# Design review: a minibinder for the immunity repressor

The target is the immunity repressor.

Target sequence: MTDEPRSLQIAQRLRGFLYDEGVPAIRLAQALGLSQSKIARRMTGTVALSIDELDVIADILGIRFEWLVTGNGPRFRPTTQD

Starting binder sequence: MSDEEILEKIREKYRALMKSENPNLLFEDVLFQILYLADRISPEAGRKLRKLADEFTAKSDDEYDPEDERKFMARMMKEIEEFAEEKKKRQ

The predicted pose of the binder on its target:
């Protein structure tokens, strides 16, 4: 079944990204200004990451917002500005 | 990357957490990796381990007592090890 809530799908994808890229979880907590318990509850999917929180995450990790939210398309932002 | 390779990396961080005087620094890293692996193993593993994490994280404010963190993480490791072993038996 692939009908898990969107917020949980995002949390699952983000946990996989942190694992794949070796990014320490503290980077997310610091960037979002969240306590240990608050970041944990978002990363479990219990509390949905807000749109603003997702923007911050995508910015600090250099990933595409669409990929973070949907899983579609390339993971990383382009490295060039046209 | 196989589930076994992921589990071994988790074990390494878990051992570091258990030896640390300040497990807070490693807590989220180990937690998030366990949950990542649990979802890979099965929906049942993912649900159970997320529920345990929810119960723990709901109990306190911003800082956990180190002994409570170690107890919780030991429970999470026991559960993920059991789920991983059960999956191996079915293969």
């Amino acid at each position: 079944m692939t009908d898990e809530p969107r917020s949980l799908q995002i949390a699952q994808r983000l946990r996989g990204f942190l694992y794949d890229e070796g990014v320490p979880a503290i980077r997310l907590a610091q960037a979002l200004g969240l306590s240990q318990s608050k970041i944990a509850r978002r990363m479990t999917g219990t509390v949905a990451l807000s749109i603003d929180e997702l923007d911050v995450i995508a910015d600090i990790l250099g990933i595409r917002f669409e990929w973070l939210v949907t899983g579609n398309g390339p993971r990383f932002r382009p490295t060039t500005q046209d | 990357m196989s589930d076994e390779e992921i589990l071994e990396k988790i074990r390494e961080k878990y051992r570091a957490l258990m030896k640390s005087e300040n497990p807070n620094l490693l807590f989220e890293d180990v937690l998030f990796q366990i949950l990542y692996l649990a979802d890979r193993i099965s929906p049942e593993a993912g649900r159970k381990l997320r529920k345990l994490a929810d119960e723990f994280t709901a109990k306190s404010d911003d800082e956990y007592d180190p002994e409570d963190e170690r107890k919780f993480m030991a429970r999470m490791m026991k559960e993920i090890e059991e789920f991983a072993e059960e999956k191996k038996k079915r293969q």

Every structure and every effect on binding described here is a computational prediction, not a measurement.

## 1. Arg50 to Asp

The first mutant changes Arg50 to Asp in binder helix 3, where the arginine rests against target Leu8, close to the like charge of target Arg15. Given this substitution, the binder is predicted to bind far worse, and the starting design remains the incumbent. The mutant cannot be placed reliably on the target. Reversing the charge looks attractive beside an arginine, but the long side chain may matter more than the repulsion.

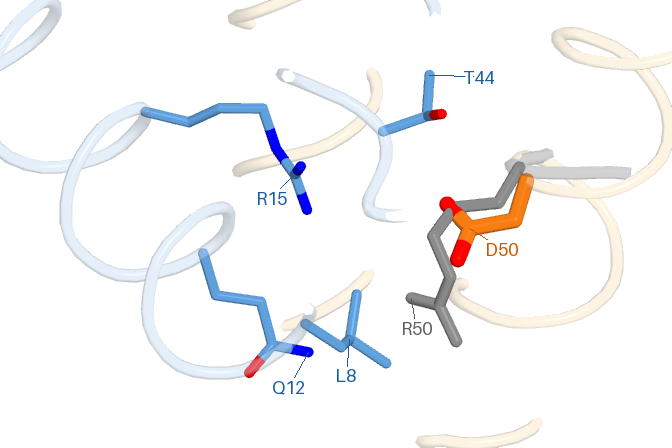
Arg50 to Asp, overlaid on the earlier pose, with the old side chain gray, the new one orange, and target Leu8, Gln12, Arg15 and Thr44 blue. Throughout, dashed lines are the polar contacts of just the one model drawn; the text counts only contacts that most of the models share.

## 2. Tyr64 to Phe

Binder Tyr64, in the loop after helix 3, lies against target Gln36 and Ser37. With Tyr64 to Phe, the binder is predicted to hold the target more firmly, and this mutant becomes the incumbent. The ring keeps the same partners without its hydroxyl, while binder Leu35 loses touch with target Thr44. These contacts do not explain the gain.

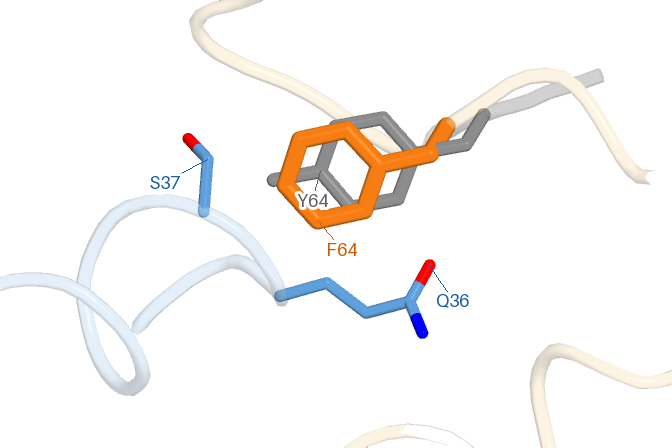
Tyr64 to Phe beside target Gln36 and Ser37.

## 3. Glu63 to Ile

In the same binder loop, Glu63 only grazes target Gln36. Changing Glu63 to Ile is expected to leave a weaker binder, so the incumbent stays. Isoleucine makes equally little contact, and binder Asp61 loses its backbone hydrogen bond to target Ser37. A branched, hydrophobic side chain may suit this polar loop poorly.

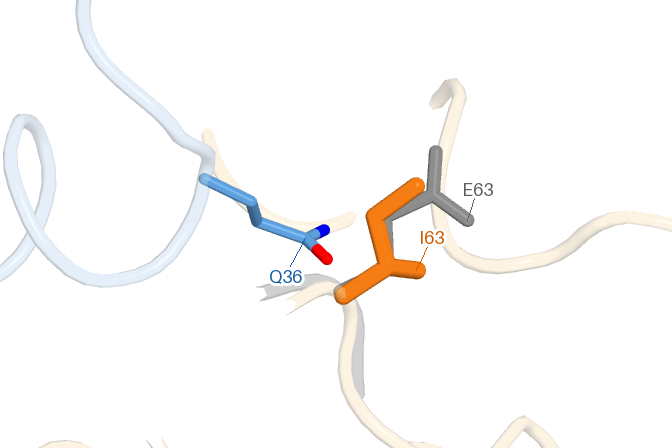
Glu63 to Ile near target Gln36.

## 4. Phe32 to Val, Asp62 to Gly

Phe32, in binder helix 2, nestles among target Arg15, Ala25, Ala40 and Met43, while the binder's loop residue Asp62 skims target Ser35, Gln36 and Ser37. Given Phe32 to Val and Asp62 to Gly, the binder is predicted to bind worse, and neither is kept.

Val32 reaches target Arg15, Leu18 and Met43 but neither alanine, and Gly62 hydrogen-bonds through its backbone to target Ser37. Binder Glu28 and Asp39 lose their hydrogen bonds to target Gln36 and Gln12, respectively. Valine may underfill the ring's space, though this mutant cannot separate the two substitutions.

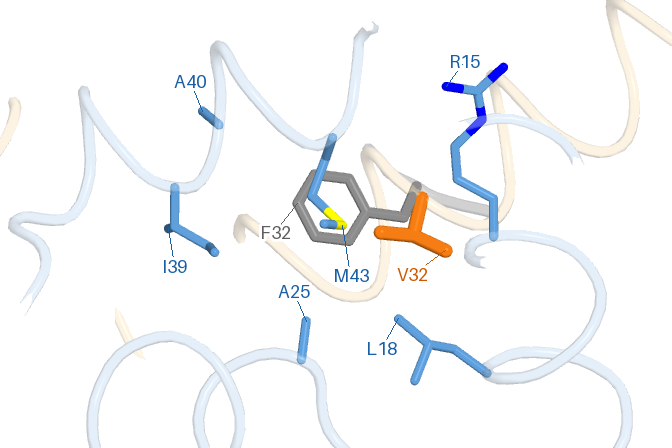
Phe32 to Val among target Arg15, Leu18, Ala25, Ile39, Ala40 and Met43.

## 5. Leu35 to Val, Tyr36 to Gln, Asp62 to Thr

On binder helix 2, Leu35 touches target Arg15, and Tyr36 covers target Arg15, Gly16 and Tyr19; binder Asp62 sits at the interface's edge. With Leu35 to Val, Tyr36 to Gln and Asp62 to Thr, the modelled hold is far weaker, and the incumbent stands. No dependable bound arrangement emerges. Shrinking neighbouring helix side chains may remove too much packing, but no single substitution can be blamed.

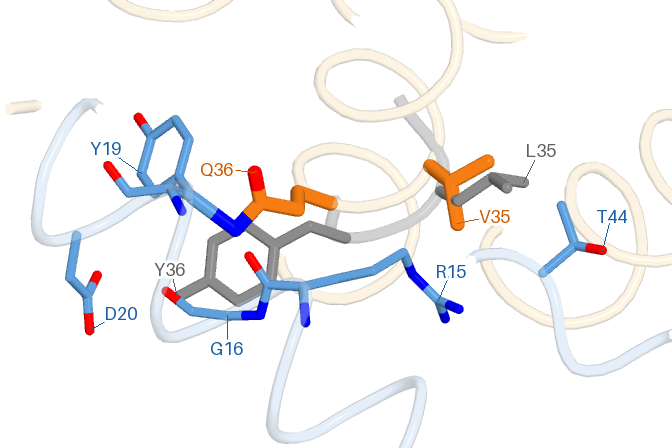
Tyr36 to Gln and Leu35 to Val, with target Arg15, Gly16, Tyr19, Asp20 and Thr44.

## 6. Asp62 to Gly

Asp62 to Gly now comes alone, removing a binder side chain that brushes target Ser35, Gln36 and Ser37. The swap is predicted to leave about as good a binder and is not carried forward. Gly62 forms a backbone-to-backbone hydrogen bond with target Ser37, and binder Leu35 regains target Thr44. This neutral result points to Val32 as the likely liability in mutant 4.

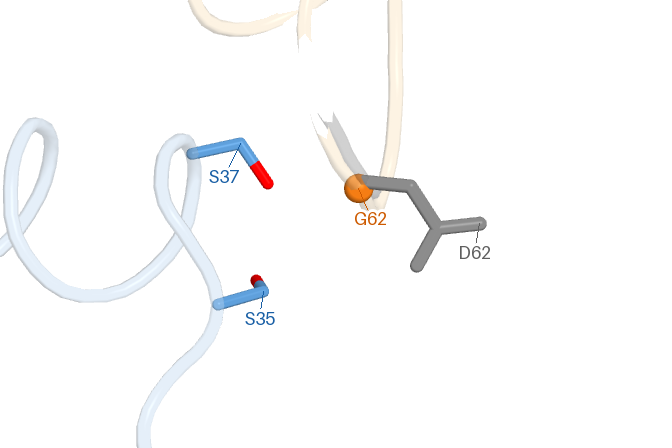
Asp62 to Gly beside target Ser35 and Ser37.

## 7. Tyr36 to His, Glu69 to Gln

Binder Tyr36 lies over target Arg15, Gly16 and Tyr19, whereas Glu69, in binder helix 4, scarcely reaches target Gln36. If given Tyr36 to His and Glu69 to Gln, the binder is expected to bind better, and both enter the incumbent.

His36 keeps target Gly16 and Tyr19, and Gln69 stays peripheral. Binder Glu28 trades its hydrogen bond to target Gln36 for contact with target Ile39, and a backbone bond to target Ser37 passes from binder Asp61 to Thr57. A smaller ring may fit this surface better, but removing the charge at 69 could also contribute.

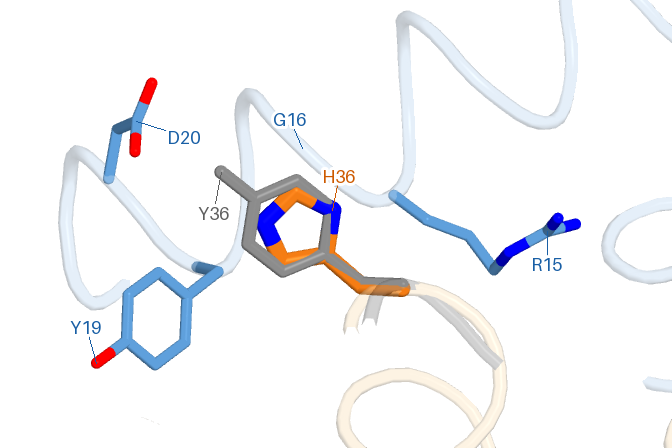
Tyr36 to His with target Arg15, Gly16, Tyr19 and Asp20.

## 8. Asp29 to Ser, Asp62 to Gly

Asp29, in binder helix 2, hydrogen-bonds to the backbone of target Ala25, and binder Asp62 now pairs backbone to backbone with target Ser37. With Asp29 to Ser and Asp62 to Gly, the binder is computed to hold far less firmly, so both are dropped.

Ser29 hardly reaches target Ala25. Gly62 still bonds to target Ser37, but binder Thr57 no longer does. Since Gly62 is neutral in an earlier background, the lost bond at position 29 is the likelier cause.

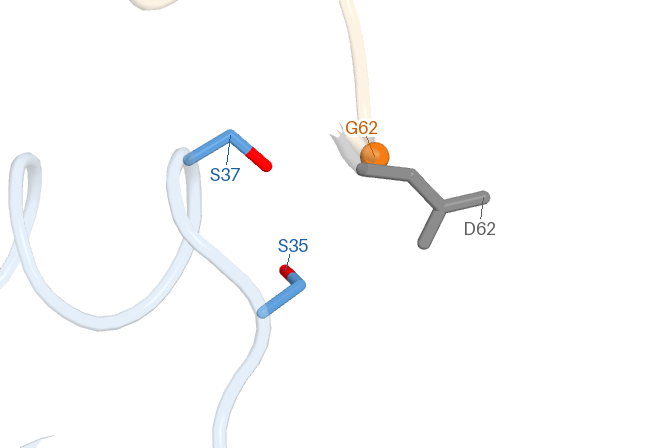
Asp62 to Gly, shown with target Ser35 and Ser37.

## 9. Glu28 to Leu, Ser60 to Asn, Glu63 to Asp

Glu28, in binder helix 2, leans on target Gln36 and Ile39. In the binder loop, the Ser60 backbone bonds to target Ser37, and Glu63 grazes target Gln36. Changing Glu28 to Leu, Ser60 to Asn and Glu63 to Asp is expected to give a stronger binder, which becomes the incumbent.

Leu28 adds target Ala25 to its partners, Asn60 keeps the backbone bond, and Asp63 makes no lasting contact. Binder Arg50 and Asp54 settle against target Thr44, while contacts around target Gln36 reshuffle. Leucine plausibly suits the nonpolar patch at target Ala25 and Ile39 better than a carboxylate does, although its effect is not isolated.

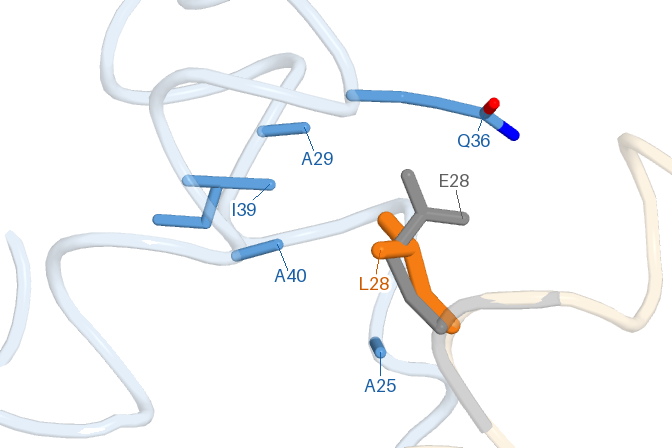
Glu28 to Leu among target Ala25, Ala29, Gln36, Ile39 and Ala40.

## 10. His36 to Ala, Arg50 to Lys, Asn60 to Trp

Binder His36 contacts target Gly16 and Tyr19, binder Arg50 contacts target Leu8 and Thr44, and binder Asn60 bonds through its backbone to target Ser37. Given His36 to Ala, Arg50 to Lys and Asn60 to Trp, the binder is computed to bind far worse, and the incumbent stays.

Ala36 loses the ring's partners, Lys50 retains only target Leu8, and the Trp60 backbone bonds to target Ser37 and Arg41. Thinner packing around target Tyr19 and Thr44 is a plausible cause, though the bulky tryptophan may share the blame.

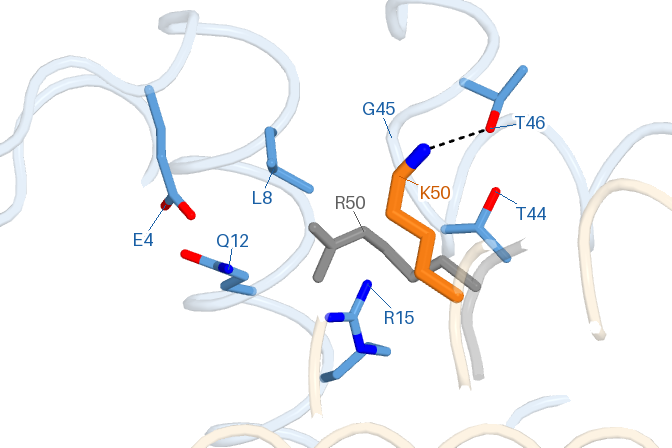
Arg50 to Lys, with target residues including Leu8, Gln12, Arg15 and Thr44.

## 11. Met1 to Ser

Met1, at the binder's N-terminus, rests on target Tyr19. With Met1 to Ser, the binder is predicted to hold more firmly, and the substitution is kept. Ser1 still touches that tyrosine, and binder Phe27 replaces binder Asn24 in lying against target Gln36. The contacts offer no clear reason for the improvement.

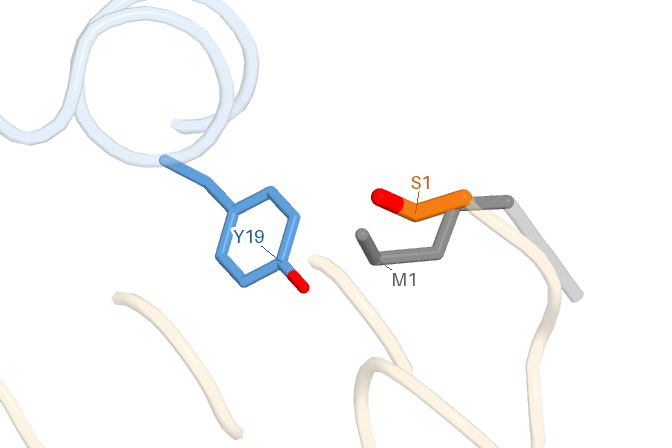
Met1 to Ser beside target Tyr19.

## 12. Asn60 to Ser

Asn60 to Ser restores the binder's original loop residue at a position whose backbone bonds to target Ser37. The swap is expected to leave a roughly equal binder, so the incumbent keeps Asn60. The bond persists, as a backbone interaction readily can. The gain in mutant 9 therefore probably owes more to Leu28 or Asp63.

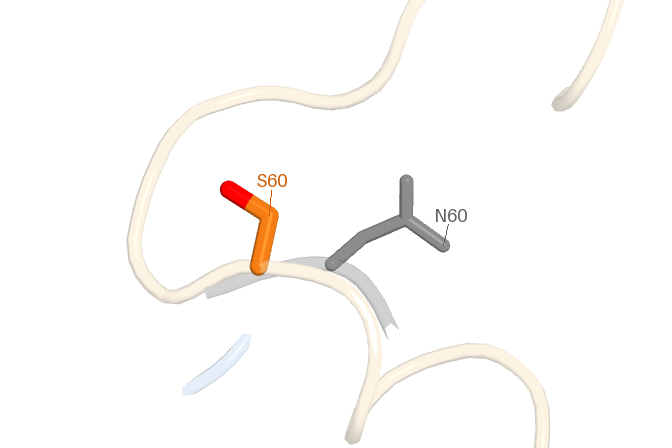
Asn60 to Ser, with no target residue near enough to draw.

## 13. Asn24 to Ser, Leu26 to Asn, Gln33 to Ala

Along binder helix 2, the Asn24 backbone bonds to target Gln36, Leu26 has no consistent target partner, and Gln33 touches target Tyr19. Given Asn24 to Ser, Leu26 to Asn and Gln33 to Ala, the binder is predicted to bind much as before, and none is adopted. Ser24 and Ala33 make only glancing contact, Asn26 stays uninvolved, and binder Lys9 leaves target Tyr19. These contacts appear dispensable.

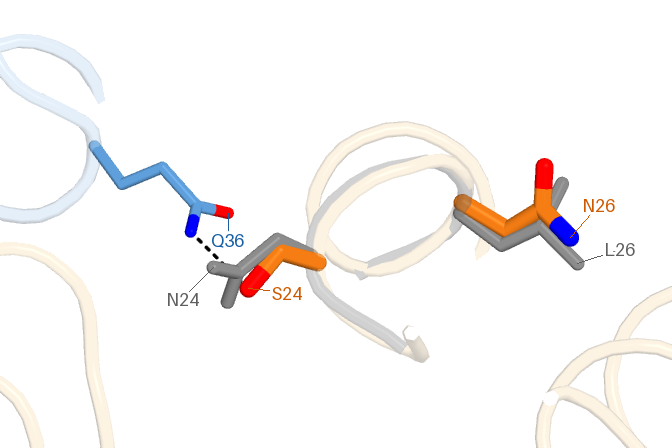
Asn24 to Ser and Leu26 to Asn, with target Gln36.

## 14. Phe64 to Tyr

Phe64 to Tyr returns the hydroxyl to the binder ring lying against target Gln36 and Ser37. The modelled hold is about as firm, and Phe64 stays. Tyr64 contacts target Gln36 and hydrogen-bonds to target Ser37. The advantage of phenylalanine in mutant 2 thus seems to depend on the surrounding sequence.

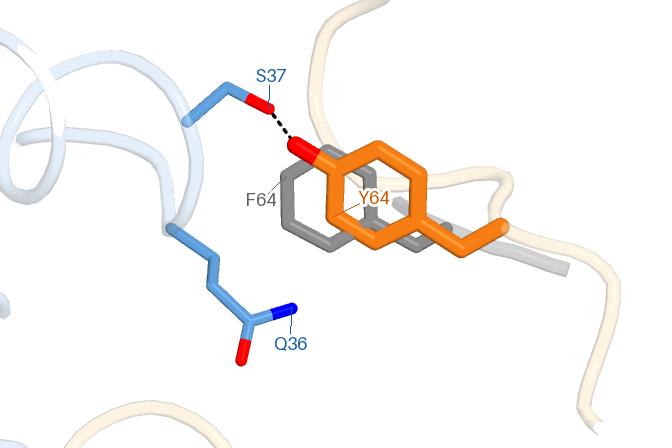
Phe64 to Tyr beside target Gln36 and Ser37.

## 15. Leu35 to Gln, Phe64 to Gln

Binder Leu35 lies along target Arg15, and binder Phe64 against target Gln36 and Ser37. Changing Leu35 to Gln and Phe64 to Gln is predicted to leave a comparable binder, and the incumbent is unchanged. Gln35 preserves the contact with target Arg15, while Gln64 disengages. Position 35 apparently tolerates a polar residue of similar size, and the ring at 64 seems inessential here.

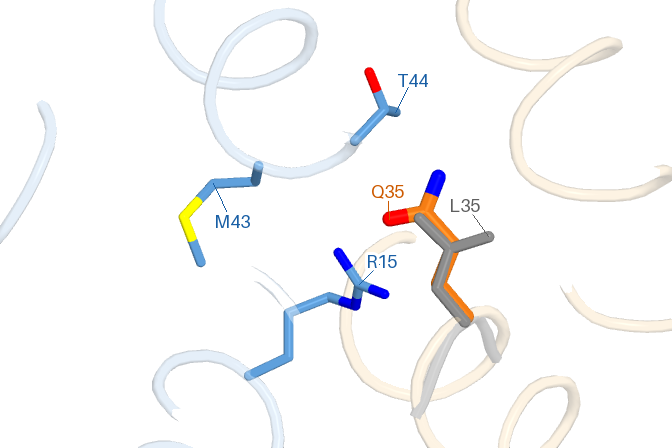
Leu35 to Gln near target Arg15, Met43 and Thr44.

## 16. Asp29 to Asn, Phe32 to Tyr, Asp61 to Ala

Binder Asp29 bonds to the target Ala25 backbone, and binder Phe32 sits among target Arg15, Ala25, Ala40 and Met43. Asp61, in the binder loop, forms a salt bridge with target Arg41. Given Asp29 to Asn, Phe32 to Tyr and Asp61 to Ala, the binder is expected to bind far worse, and all are discarded.

Asn29 keeps its bond. Tyr32 leaves target Ala40, meets target Leu18 and Tyr19, and hydrogen-bonds to the target backbone at Leu18 and Val23. Ala61 offers only a backbone bond to target Ser37. The new bonds may fail to repay a shifted ring or the missing salt bridge, but the causes cannot be separated.

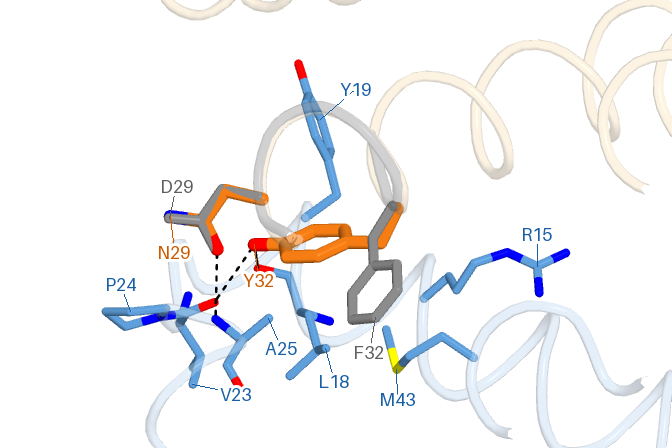
Phe32 to Tyr and Asp29 to Asn, with target residues including Leu18, Val23, Ala25 and Met43.

## 17. Lys9 to Ile, Asp39 to Leu, Arg50 to Gln

Lys9, in binder helix 1, touches target Tyr19. Asp39, in binder helix 2, contacts target Gln12 and forms a salt bridge with target Arg15, while binder Arg50 spans target Leu8 and Thr44. With Lys9 to Ile, Asp39 to Leu and Arg50 to Gln, the computed hold is weaker, and the incumbent stands.

Ile9 only brushes target Tyr19, Leu39 keeps target Gln12 without the salt bridge, and Gln50 hydrogen-bonds to target Arg15 and the target Thr44 backbone. Losing the charge pair and the target Leu8 contact may outweigh those bonds.

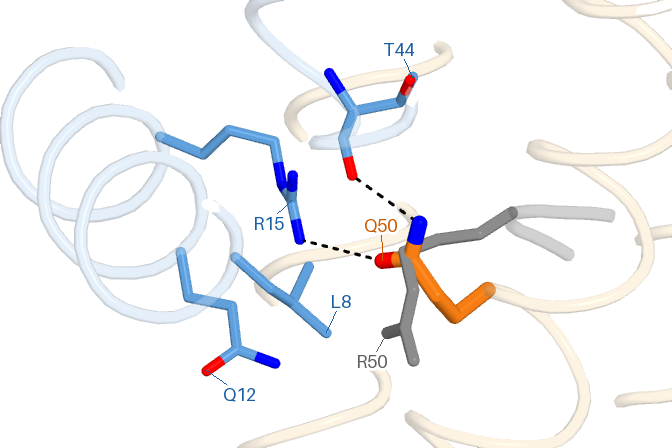
Arg50 to Gln with target Leu8, Gln12, Arg15 and Thr44.

## 18. Lys9 to Arg, Leu28 to Glu, Asp54 to Tyr

Binder Lys9 touches target Tyr19, and binder Leu28 meets target Ala25, Gln36 and Ile39. Asp54, in binder helix 3, hydrogen-bonds to target Thr44 and Thr46. Changing Lys9 to Arg, Leu28 to Glu and Asp54 to Tyr is expected to leave a weaker binder, so none is kept.

Arg9 adds a hydrogen bond to target Tyr19, but Glu28 loses target Ala25 and Tyr54 merely rests on target Thr46. The lost threonine bonds and the charge returned to a nonpolar patch are both plausible costs.

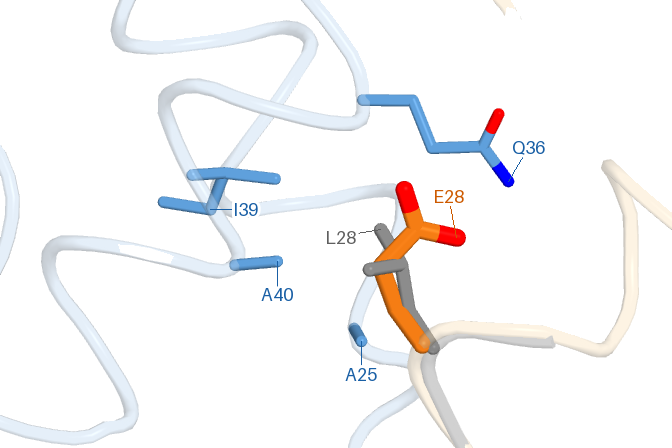
Leu28 to Glu among target Ala25, Gln36, Ile39 and Ala40.

## 19. Lys9 to Asp, Asp29 to Thr

Binder Lys9 lies against target Tyr19, and binder Asp29 bonds to the target Ala25 backbone. Given Lys9 to Asp and Asp29 to Thr, the binder is predicted to bind about the same, and the incumbent stays. Asp9 hydrogen-bonds to the tyrosine, and Thr29 preserves the backbone bond. Set beside Ser29 in mutant 8, this suggests that the bond matters more than the charge.

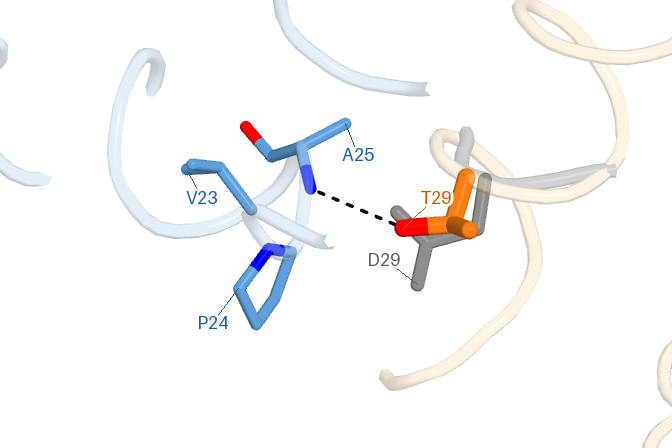
Asp29 to Thr beside target Val23, Pro24 and Ala25.

## The final design

The best design is mutant 11, predicted to bind far better than the start. It carries Met1 to Ser, Glu28 to Leu, Tyr36 to His, Ser60 to Asn, Glu63 to Asp, Tyr64 to Phe and Glu69 to Gln.

Final binder sequence: SSDEEILEKIREKYRALMKSENPNLLFLDVLFQILHLADRISPEAGRKLRKLADEFTAKNDDDFDPEDQRKFMARMMKEIEEFAEEKKKRQ

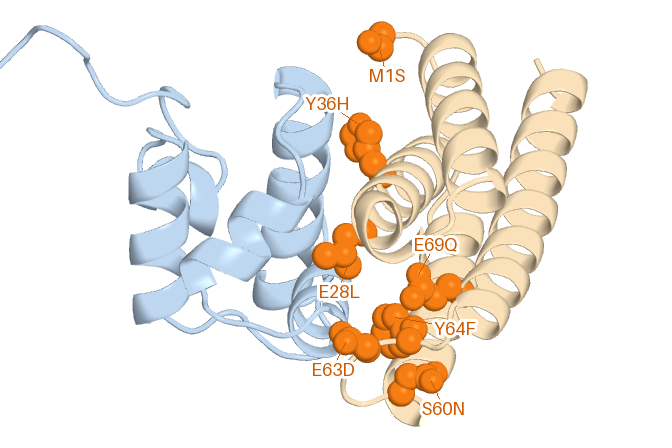
The final complex, with the target pale blue, the binder pale orange and side chains that differ from the start as orange spheres.

## What this target wants from a binder

The predictions favor an interface centred on binder helix 2, though much of the evidence comes from combined substitutions. They favor phenylalanine at 32 between target Arg15, Ala25, Ala40 and Met43, leucine at 28 against target Ala25 and Ile39, and a compact ring such as histidine at 36 over target Gly16 and Tyr19. Binder position 29 appears to need a side chain that bonds to the target Ala25 backbone, as aspartate and threonine do.

Around that core, they favor keeping binder Asp39 and Asp61 opposite target Arg15 and Arg41, binder Asp54 at target Thr44 and Thr46, and binder Arg50 against target Leu8 despite the nearby like charge. Serine is preferred to methionine at binder position 1, while positions 9, 24, 26, 33, 35, 60, 62 and 64 tolerate at least some change.

The predictions argue against valine at binder position 32, aspartate at 50, isoleucine at 63 and probably serine at 29. Mutants carrying tyrosine at 32, or no ring at 36, also fare poorly. Avoid trading established packing or salt bridges for extra hydrogen bonds, which repeatedly appear without any predicted gain in binding.